The surface this nanobody covers on the monooxygenase YdhR is made of two helical stretches, the loops beside them and a little of one strand. It offers acidic side chains along one helix, a cluster of hydrophobic ones, and exposed backbone.

The target sequence is: MAHLLQMDFKMKGPFGDEMAKEFSDLAKSINEEDGFIWKIWTENPEKNEAGGIYLFETKEAAENYLEMHSKRITSFGITDINAKIFNINAPLTHITKGPLKTLQG

The starting nanobody is: QWQLVESGGGLVQAGGSLRLSCTASGFTFSTYAMGWYRQTAGNEREWVAFININGATTYADSVKGRFTISRDNAKNTVYLQMNSLKPEDTAVYYCATITPFYGPRDGRAKYWGQGTPVTVSS

The predicted pose of the binder on its target:
């Protein structure tokens, strides 16, 4: 059953086009993570926050990624990590046309 | 746009000290973790030291206790203080930015300086 990971943390930068350039290798590597479907990358430069909304094939895949990634970004110096893993209400998500498969373009 | 320039290398006798500097320009230095690496002829670059965005440090076992990495964000500069130098420390030393969220041992250093040679004579 697909699970959604919501994650955010404090980060002073980079944001915007610089974030896209500097994080591109990380973004490519995420495509190789077990059970990964897609990620929406999120940023709020005004509050020094960044993060993502991730879709995984299973709860275990989401939990494994969260554990590894939280340790990795903590060693880099990221703080105030907030994360939650949710089931998805598929009938309601379908009505509102939420993407439960690989996003297109 | 990004530029890293190392300095402070040279010839020194075993047991001596050198301080390497790496000055950055063209980016917001304080948001990047930094590393020092070294390379001898015919070998891959070897990780030496890492400093995260908050100043926490880690070191390769071969230099622990002898080398100190530090940063001065106001000067856009990362340093490597090298004490108790050995002939085995002879190499070209490079500073590098670390790809966001990766550690230095993942092979994910992204932007490199041109290097500064260090020779330790016996």
């Amino acid at each position: 059953m697909a699970h959604l990971l919501q994650m955010d943390f404090k980060m002073k930068g980079p944001f915007g086009d610089e974030m896209a350039k500097e994080f591109s290798d990380l973004a490519k590597s995420i495509n190789e993570e077990d059970g990964f479907i897609w990620k929406i990358w999120t940023e709020n430069p005004e509050k020094n926050e960044a993060g993502g909304i991730y879709l995984f094939e299973t709860k275990e895949a989401a939990e494994n990624y969260l554990e590894m990634h939280s340790k990795r970004i903590t060693s880099f110096g990221i703080t105030d990590i907030n994360a939650k893993i949710f089931n998805i209400n598929a009938p309601l998500t379908h009505i509102t046309k939420g993407p439960l498969k690989t996003l297109q373009g | 746009q990004w530029q890293l320039v190392e300095s402070g290398g040279g010839l020194v006798q075993a047991g001596g000290s050198l301080r390497l500097s790496c000055t950055a320009s063209g980016f917001t230095f304080s948001t990047y973790a930094m590393g020092w690496y070294r390379q001898t002829a015919g070998n891959e670059r070897e990780w030496v030291a890492f400093i995260n965005i908050n100043g926490a440090t880690t070191y390769a076992d071969s230099v622990k206790g002898r080398f100190t990495i530090s940063r001065d964000n106001a000067k856009n500069t990362v340093y490597l203080q090298m004490n108790s130098l050995k002939p085995e420390d002879t190499a070209v030393y490079y500073c590098a930015t670390i790809t966001p969220f990766y550690g230095p041992r993942d092979g994910r250093a992204k932007y490199w300086g041109q290097g500064t040679p260090v020779t330790v004579s016996s």

Residues are numbered sequentially along each chain, without an antibody numbering scheme. However plausible they seem, the structures and binding effects described here are all computed, and none is measured. Each variant is built on the baseline, the best design so far, and compared with it.

What happens with T31M, in the binder's CDR1, where Thr31 rests against the target's Lys12 and Gly13? Computed binding stays about level, and the starting design remains the baseline. Methionine reaches the target's Pro14 but leaves Lys12, and a few contacts shift elsewhere, so gains and losses may simply cancel.

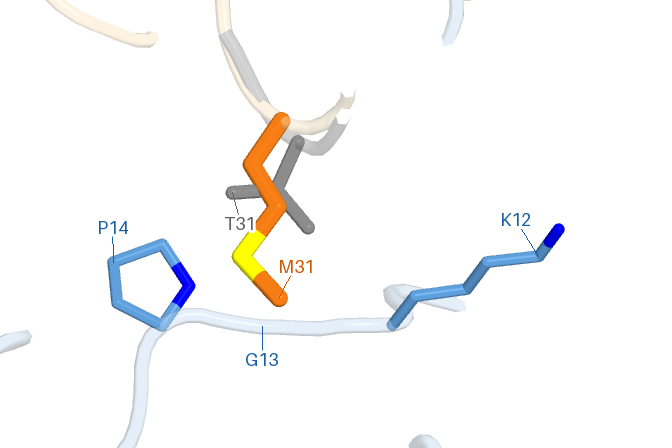
T31M, with the old side chain in gray, the new one in orange, and target residues Lys12, Gly13 and Pro14 in blue. Dashes in these pictures mark polar contacts in a single prediction; some don't hold up in repeat predictions, and the text doesn't count them.

How does N54E/F101R fare? In CDR2, Asn54 hydrogen-bonds to the backbone of the target's Gly77, while Phe101 in CDR3 sits among the target's Phe9, Met11, Phe23, Leu26, His69, Ile73, Phe76 and Ile78. Computed binding goes down sharply, and no reliable binding arrangement emerges. Putting a charge into such an oily pocket is probably costly, though the glutamate may share the blame.

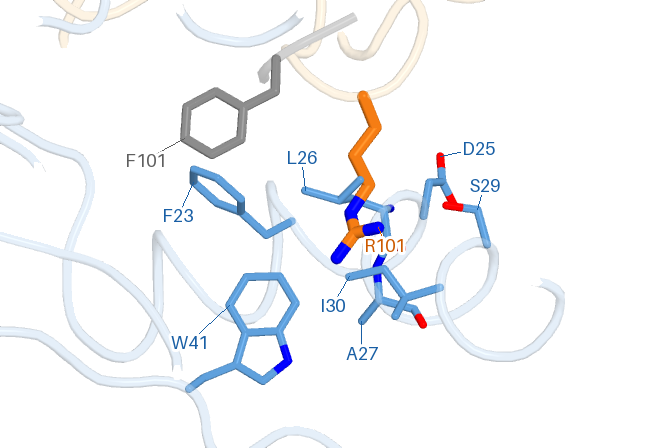
F101R, laid onto the earlier design's pose, near target residues Phe23, Asp25, Leu26 and Ser29.

What about I98M, at a CDR3 position that only grazes the target's Phe76? There is little change in computed binding, so the baseline stands. Methionine makes the same glancing contact, which suggests that its extra reach finds nothing useful.

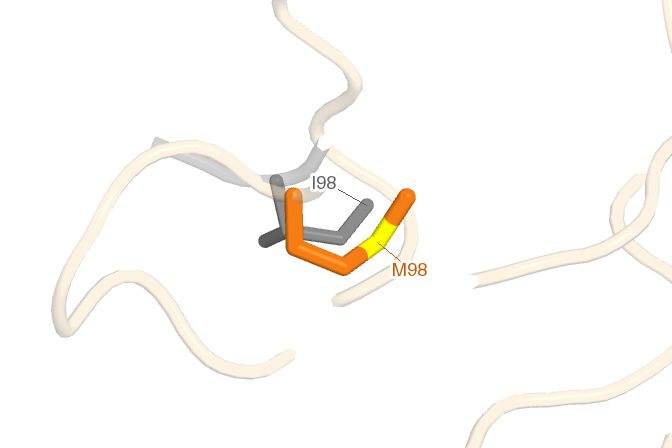
I98M, with no target residue close enough to be drawn.

The binder's Tyr32 hydrogen-bonds to the target's Glu18 and leans on Glu22, and its Asn54 holds the target's Gly77 backbone, so what does Y32F/N54D do? Computed binding goes down a long way, leaving the complex uncertain. Neither new side chain can donate a hydrogen bond, a plausible cause, although the two effects cannot be separated here.

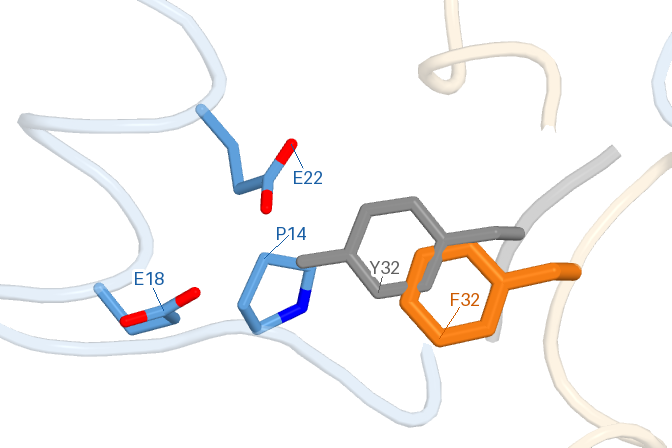
Y32F beside target residues Pro14, Glu18 and Glu22.

What should we expect of T31V/N54Y, which replaces the threonine beside the target's Lys12 and Gly13 and the asparagine bonded to its Gly77? Down goes computed binding, by a wide margin, and the nanobody cannot be placed with confidence. Valine is about the size of threonine, so suspicion falls more on the bulky tyrosine, without proof.

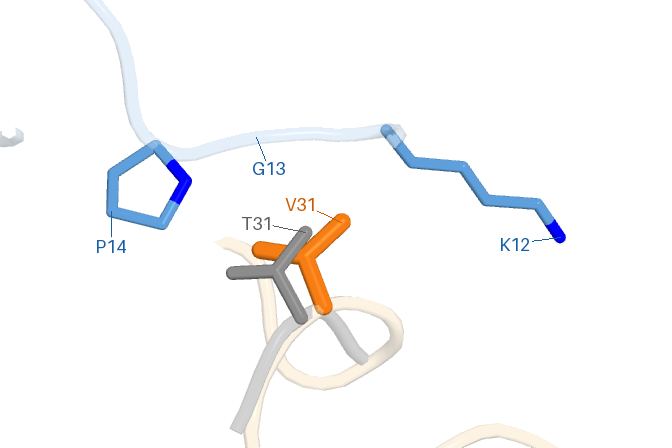
T31V next to target residues Lys12, Gly13 and Pro14.

And F101G/Y102F? The binder's Phe101 fills the hydrophobic pocket, and its neighbor Tyr102 lies against the target's Leu26 and Arg72 while hydrogen-bonding to Ser29. Computed binding goes down. No dependable structure shows the new contacts, but glycine would leave the pocket empty and phenylalanine lacks the bonding hydroxyl, so either could contribute.

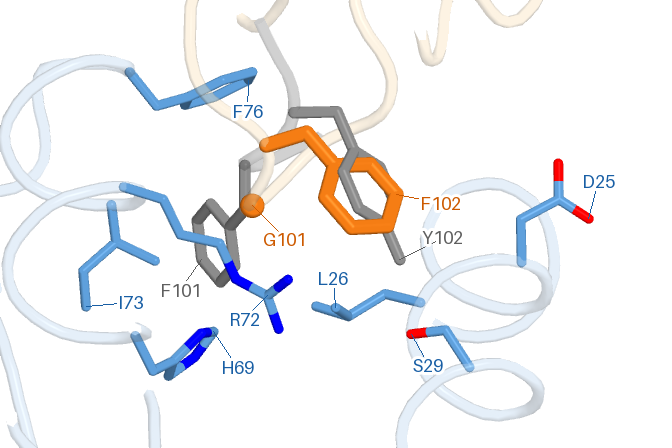
F101G/Y102F among target residues including Leu26, Ser29, Arg72 and Phe76.

Where does Y32K/F101I lead, replacing both the tyrosine bonded to the target's Glu18 and the ring in the pocket? This pair sends computed binding down. The new Lys32 forms a salt bridge with that glutamate, but Ile101 loses the pocket contacts and instead makes a hydrogen bond from its backbone to the target's Arg72. The new interactions apparently fail to repay the lost hydrophobic burial.

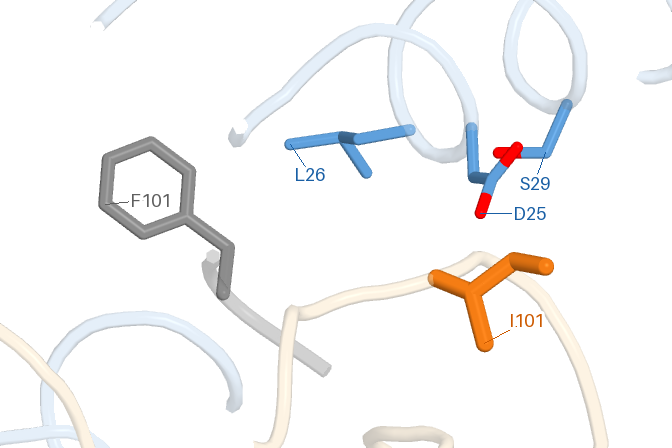
F101I, with the old binder laid onto the new pose, near target residues Asp25, Leu26 and Ser29.

What if the pair is T31D/F101I, changing the threonine by the target's Lys12 and Gly13 along with that same pocket residue? Computed binding goes down steeply, with no trustworthy model of the complex. Isoleucine may again be a poor stand-in for a flat ring, and any attraction between the aspartate and the target's Lys12 seems insufficient to compensate.

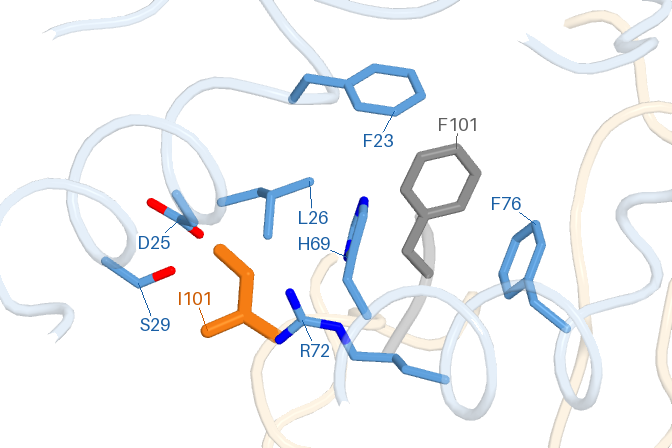
F101I, laid onto the earlier design's pose, near target residues Phe23, Leu26, Arg72 and Phe76.

How does CDR2 respond to I53Y/N54T? Its Ile53 pairs backbone to backbone with the target's Phe76 and touches both Phe76 and Gly77, where the binder's Asn54 also bonds. Computed binding goes far down, and the new contacts cannot be established. A larger residue followed by a shorter, branched one may upset this close fit along the target's backbone.

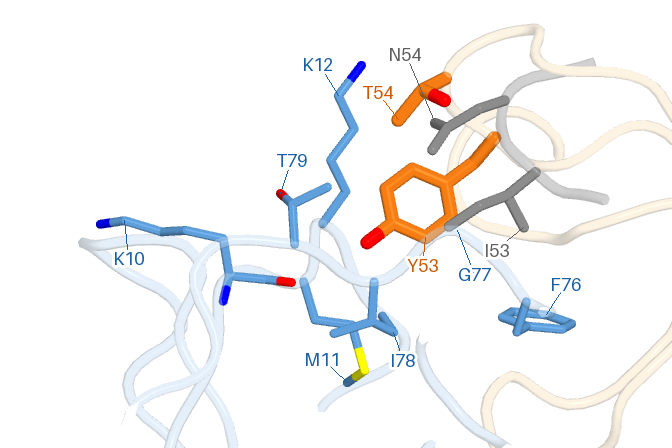
I53Y/N54T near target residues including Lys12, Phe76, Gly77 and Ile78.

What comes of I53F/Y102F, which alters the isoleucine against the target's Phe76 and Gly77 and the tyrosine bonded to its Ser29? Computed binding again goes down heavily, without a convincing placement. Crowding at binder position 53 is one possible reason and the missing hydroxyl another, but neither is tested alone.

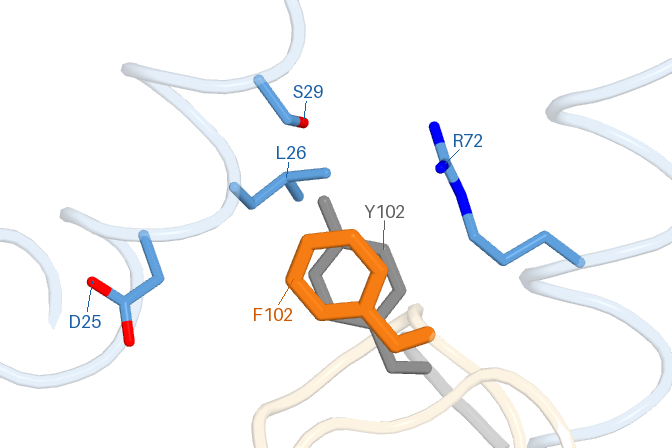
Y102F with target residues Asp25, Leu26, Ser29 and Arg72.

What does N52D/P104N bring? The binder's Asn52 hydrogen-bonds to the backbone of the target's Ser75 and touches Phe76, whereas Pro104 in CDR3 has no lasting target contact. Computed binding goes down greatly, the geometry is unresolved, and the starting design is still the baseline. Aspartate could not donate a bond to a backbone carbonyl, and losing proline might also loosen the loop.

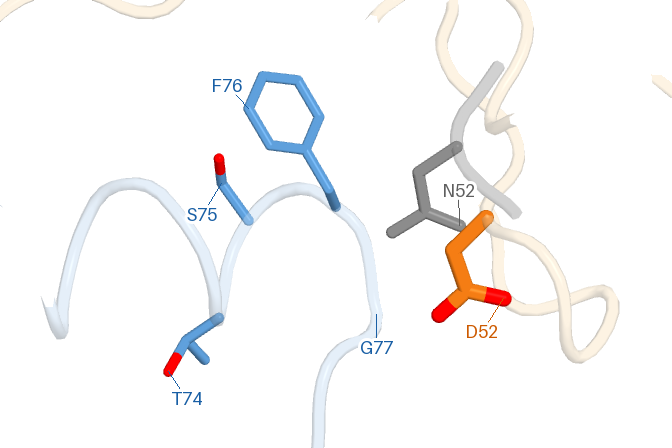
N52D beside target residues Thr74, Ser75, Phe76 and Gly77.

What of T99K/Y102M? In CDR3, Thr99 only brushes the target's Glu22, Asp25 and Phe76, while the tyrosine meets the target's Leu26, Ser29 and Arg72. Computed binding goes up, and this variant becomes the baseline. The new Lys99 forms a salt bridge with the target's Asp25, and the methionine lies against Asp25 and Leu26. The binder's Phe50 and Ile98 also settle onto the target's Phe76. Pairing a positive charge with the acidic helix is an attractive explanation, though the credit belongs to the replacements jointly.

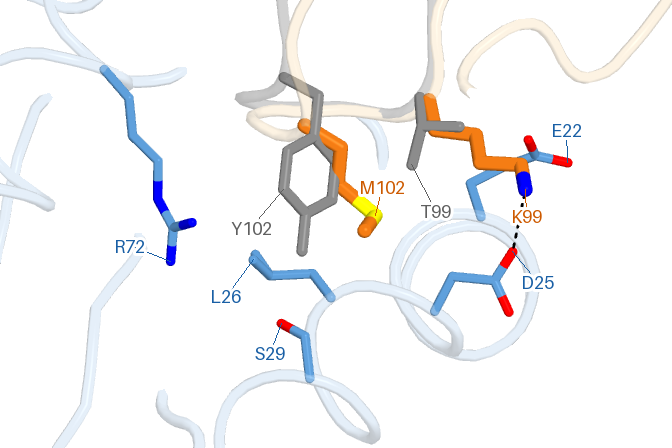
T99K/Y102M with target residues Glu22, Asp25, Leu26, Ser29 and Arg72.

Back in CDR1, where threonine still touches the target's Lys12 and Gly13, what does T31F do? Up goes computed binding, and the replacement is carried forward. The ring keeps both contacts and adds the target's Pro14. Methionine reached that proline only while giving up the lysine, so covering the whole stretch is probably what helps.

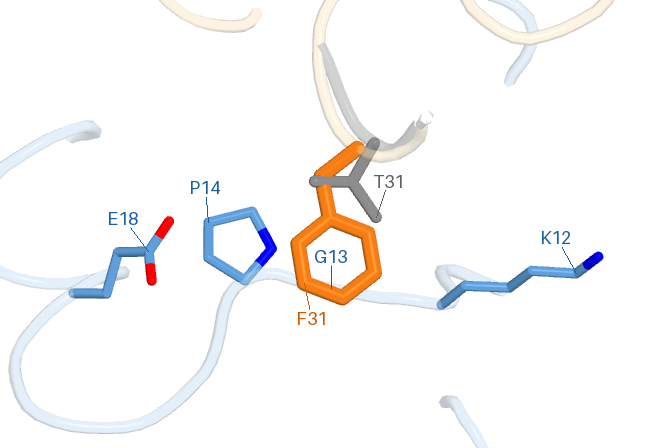
T31F alongside target residues Lys12, Gly13, Pro14 and Glu18.

How about I98V/R108G, given that the binder's Ile98 now rests on the target's Phe76 and the arginine has no consistent partner on the target? Computed binding goes up, and both replacements join the baseline. Valine keeps the contact with Phe76. The binder's Asn52 and Phe101 gain contact with the target's Ser75 and Arg72, respectively, while its Lys110 loses some with the target's Glu22. CDR3 may be seated a little better, but the contacts do not reveal which replacement matters.

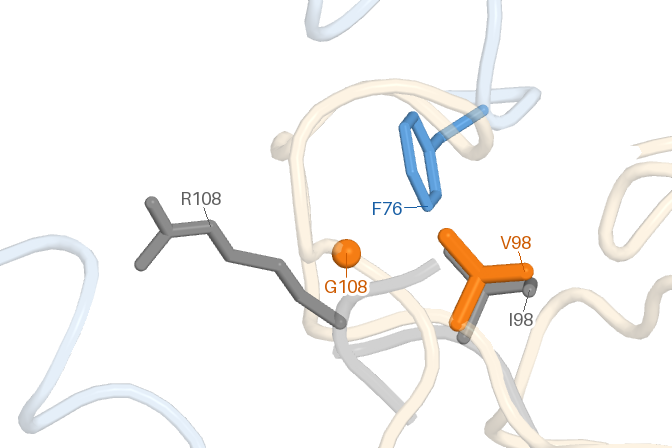
I98V/R108G with the target's Phe76.

What follows from V98I/F101G, replacing the valine on the target's Phe76 and the ring in the hydrophobic pocket? Computed binding goes down markedly. The isoleucine now only skims Phe76, and the glycine makes faint contact with the target's Leu26, Arg72 and Phe76. An emptied pocket is the likeliest main cause, although undoing the valine may add to it.

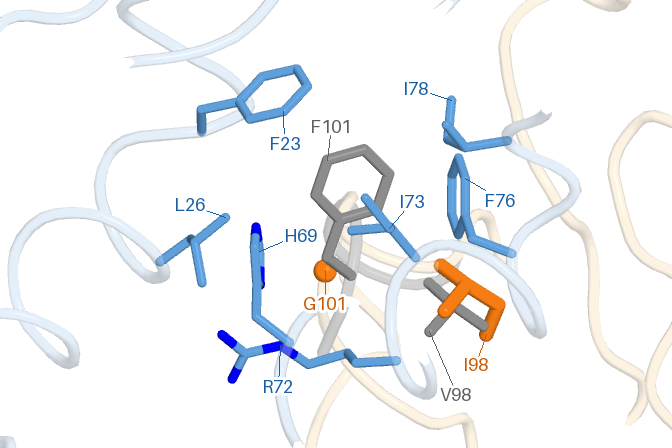
V98I/F101G among target residues including Phe23, Leu26, Ile73, Phe76 and Ile78.

The binder's Phe31 spans the target's Lys12 to Pro14, and its Lys99 pairs with the target's Asp25, so what happens with F31T/K99T? Computed binding goes a long way down. The restored threonines give up the proline contact and the salt bridge. Since the binder's Met102 is still present, it evidently cannot sustain the gains without these two residues, whose separate shares remain unknown.

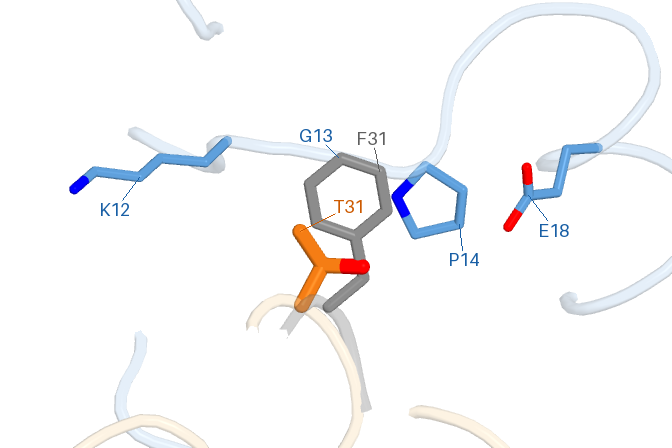
F31T beside target residues Lys12, Gly13, Pro14 and Glu18.

What does Y32F do by itself, when the tyrosine lies against the target's Pro14 and Glu22 and hydrogen-bonds to Glu18? It takes computed binding down. Phenylalanine preserves both ring contacts but cannot make the bond. With only the hydroxyl removed, this is fairly direct evidence that the bond contributes in the modelled complex.

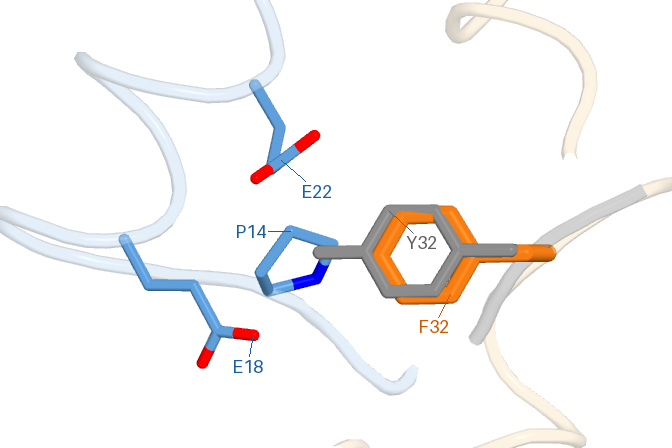
Y32F with target residues Pro14, Glu18 and Glu22.

How does K99R/F101M compare, replacing the lysine paired with the target's Asp25 and the phenylalanine in the pocket? Computed binding goes down sharply. Yet arginine keeps the salt bridge, and methionine reaches most of the pocket. The binder's Phe50 and Val98 do come away from the target's Phe76, and a flexible chain may fill the space less well than a ring, but the contacts only partly explain so large a loss.

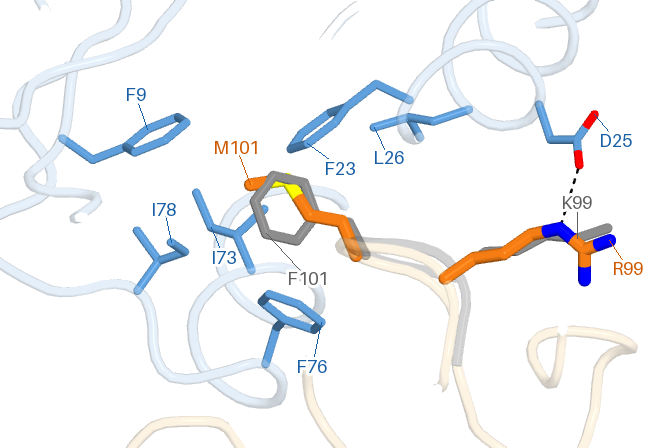
K99R/F101M among target residues including Phe9, Phe23, Asp25, Leu26 and Phe76.

What would you expect from P100W, where the CDR3 proline sits against the target's Glu22 and Phe23? Computed binding goes far down, and the baseline is unchanged. Tryptophan leaves Glu22 and touches the target's Met11, Pro14, Phe23, Phe76 and Ile78, a wider reach that does not explain the result. Perhaps proline holds the loop in the shape that presents the binder's Phe101, or the large ring fits only with strain.

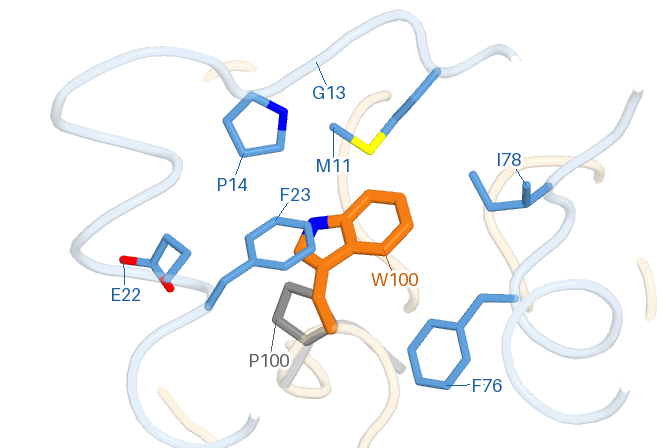
P100W surrounded by target residues including Met11, Pro14, Glu22, Phe23 and Phe76.

The best design overall therefore carries T31F/I98V/T99K/Y102M/R108G. Its computed binding is far above that of the starting nanobody, and its interface is predicted with confidence.

Its sequence is: QWQLVESGGGLVQAGGSLRLSCTASGFTFSFYAMGWYRQTAGNEREWVAFININGATTYADSVKGRFTISRDNAKNTVYLQMNSLKPEDTAVYYCATVKPFMGPRDGGAKYWGQGTPVTVSS

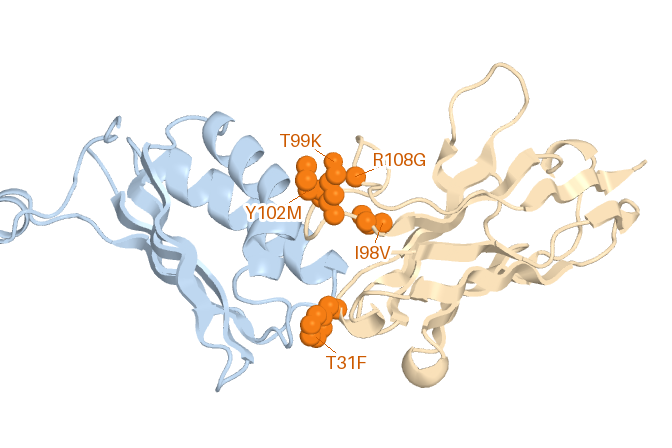
The whole final complex, with the target in pale blue, the binder in pale orange, and side chains that differ from the start as orange spheres.

So what does this target want from a binder? At the center, the predictions favor phenylalanine at binder position 101, in the pocket lined by the target's Phe9, Phe23, Leu26, Ile73, Phe76 and Ile78, with proline just before it. Along the acidic helix, they favor the binder's Lys99 and Met102 together against the target's Asp25 and Leu26, and a tyrosine at binder position 32 whose hydroxyl reaches the target's Glu18. The binder's Lys110 and Tyr111 engage the target's Glu22, though neither is varied here.

Toward the edges, the predictions favor an aromatic ring at binder position 31 across the target's Lys12 to Pro14, and the binder's Val98 in combination with Gly108. They also favor keeping Asn52, Ile53 and Asn54 of CDR2 hydrogen-bonded along the target's backbone from Ser75 to Gly77. Every variant that alters those residues or the binder's Phe101 loses computed binding, although each carries two replacements. The changes to avoid, on this evidence, are acidic or bulky residues in that CDR2 stretch, smaller or charged residues in the pocket, loss of the hydroxyl at binder position 32, and tryptophan at binder position 100, however much of the target it touches.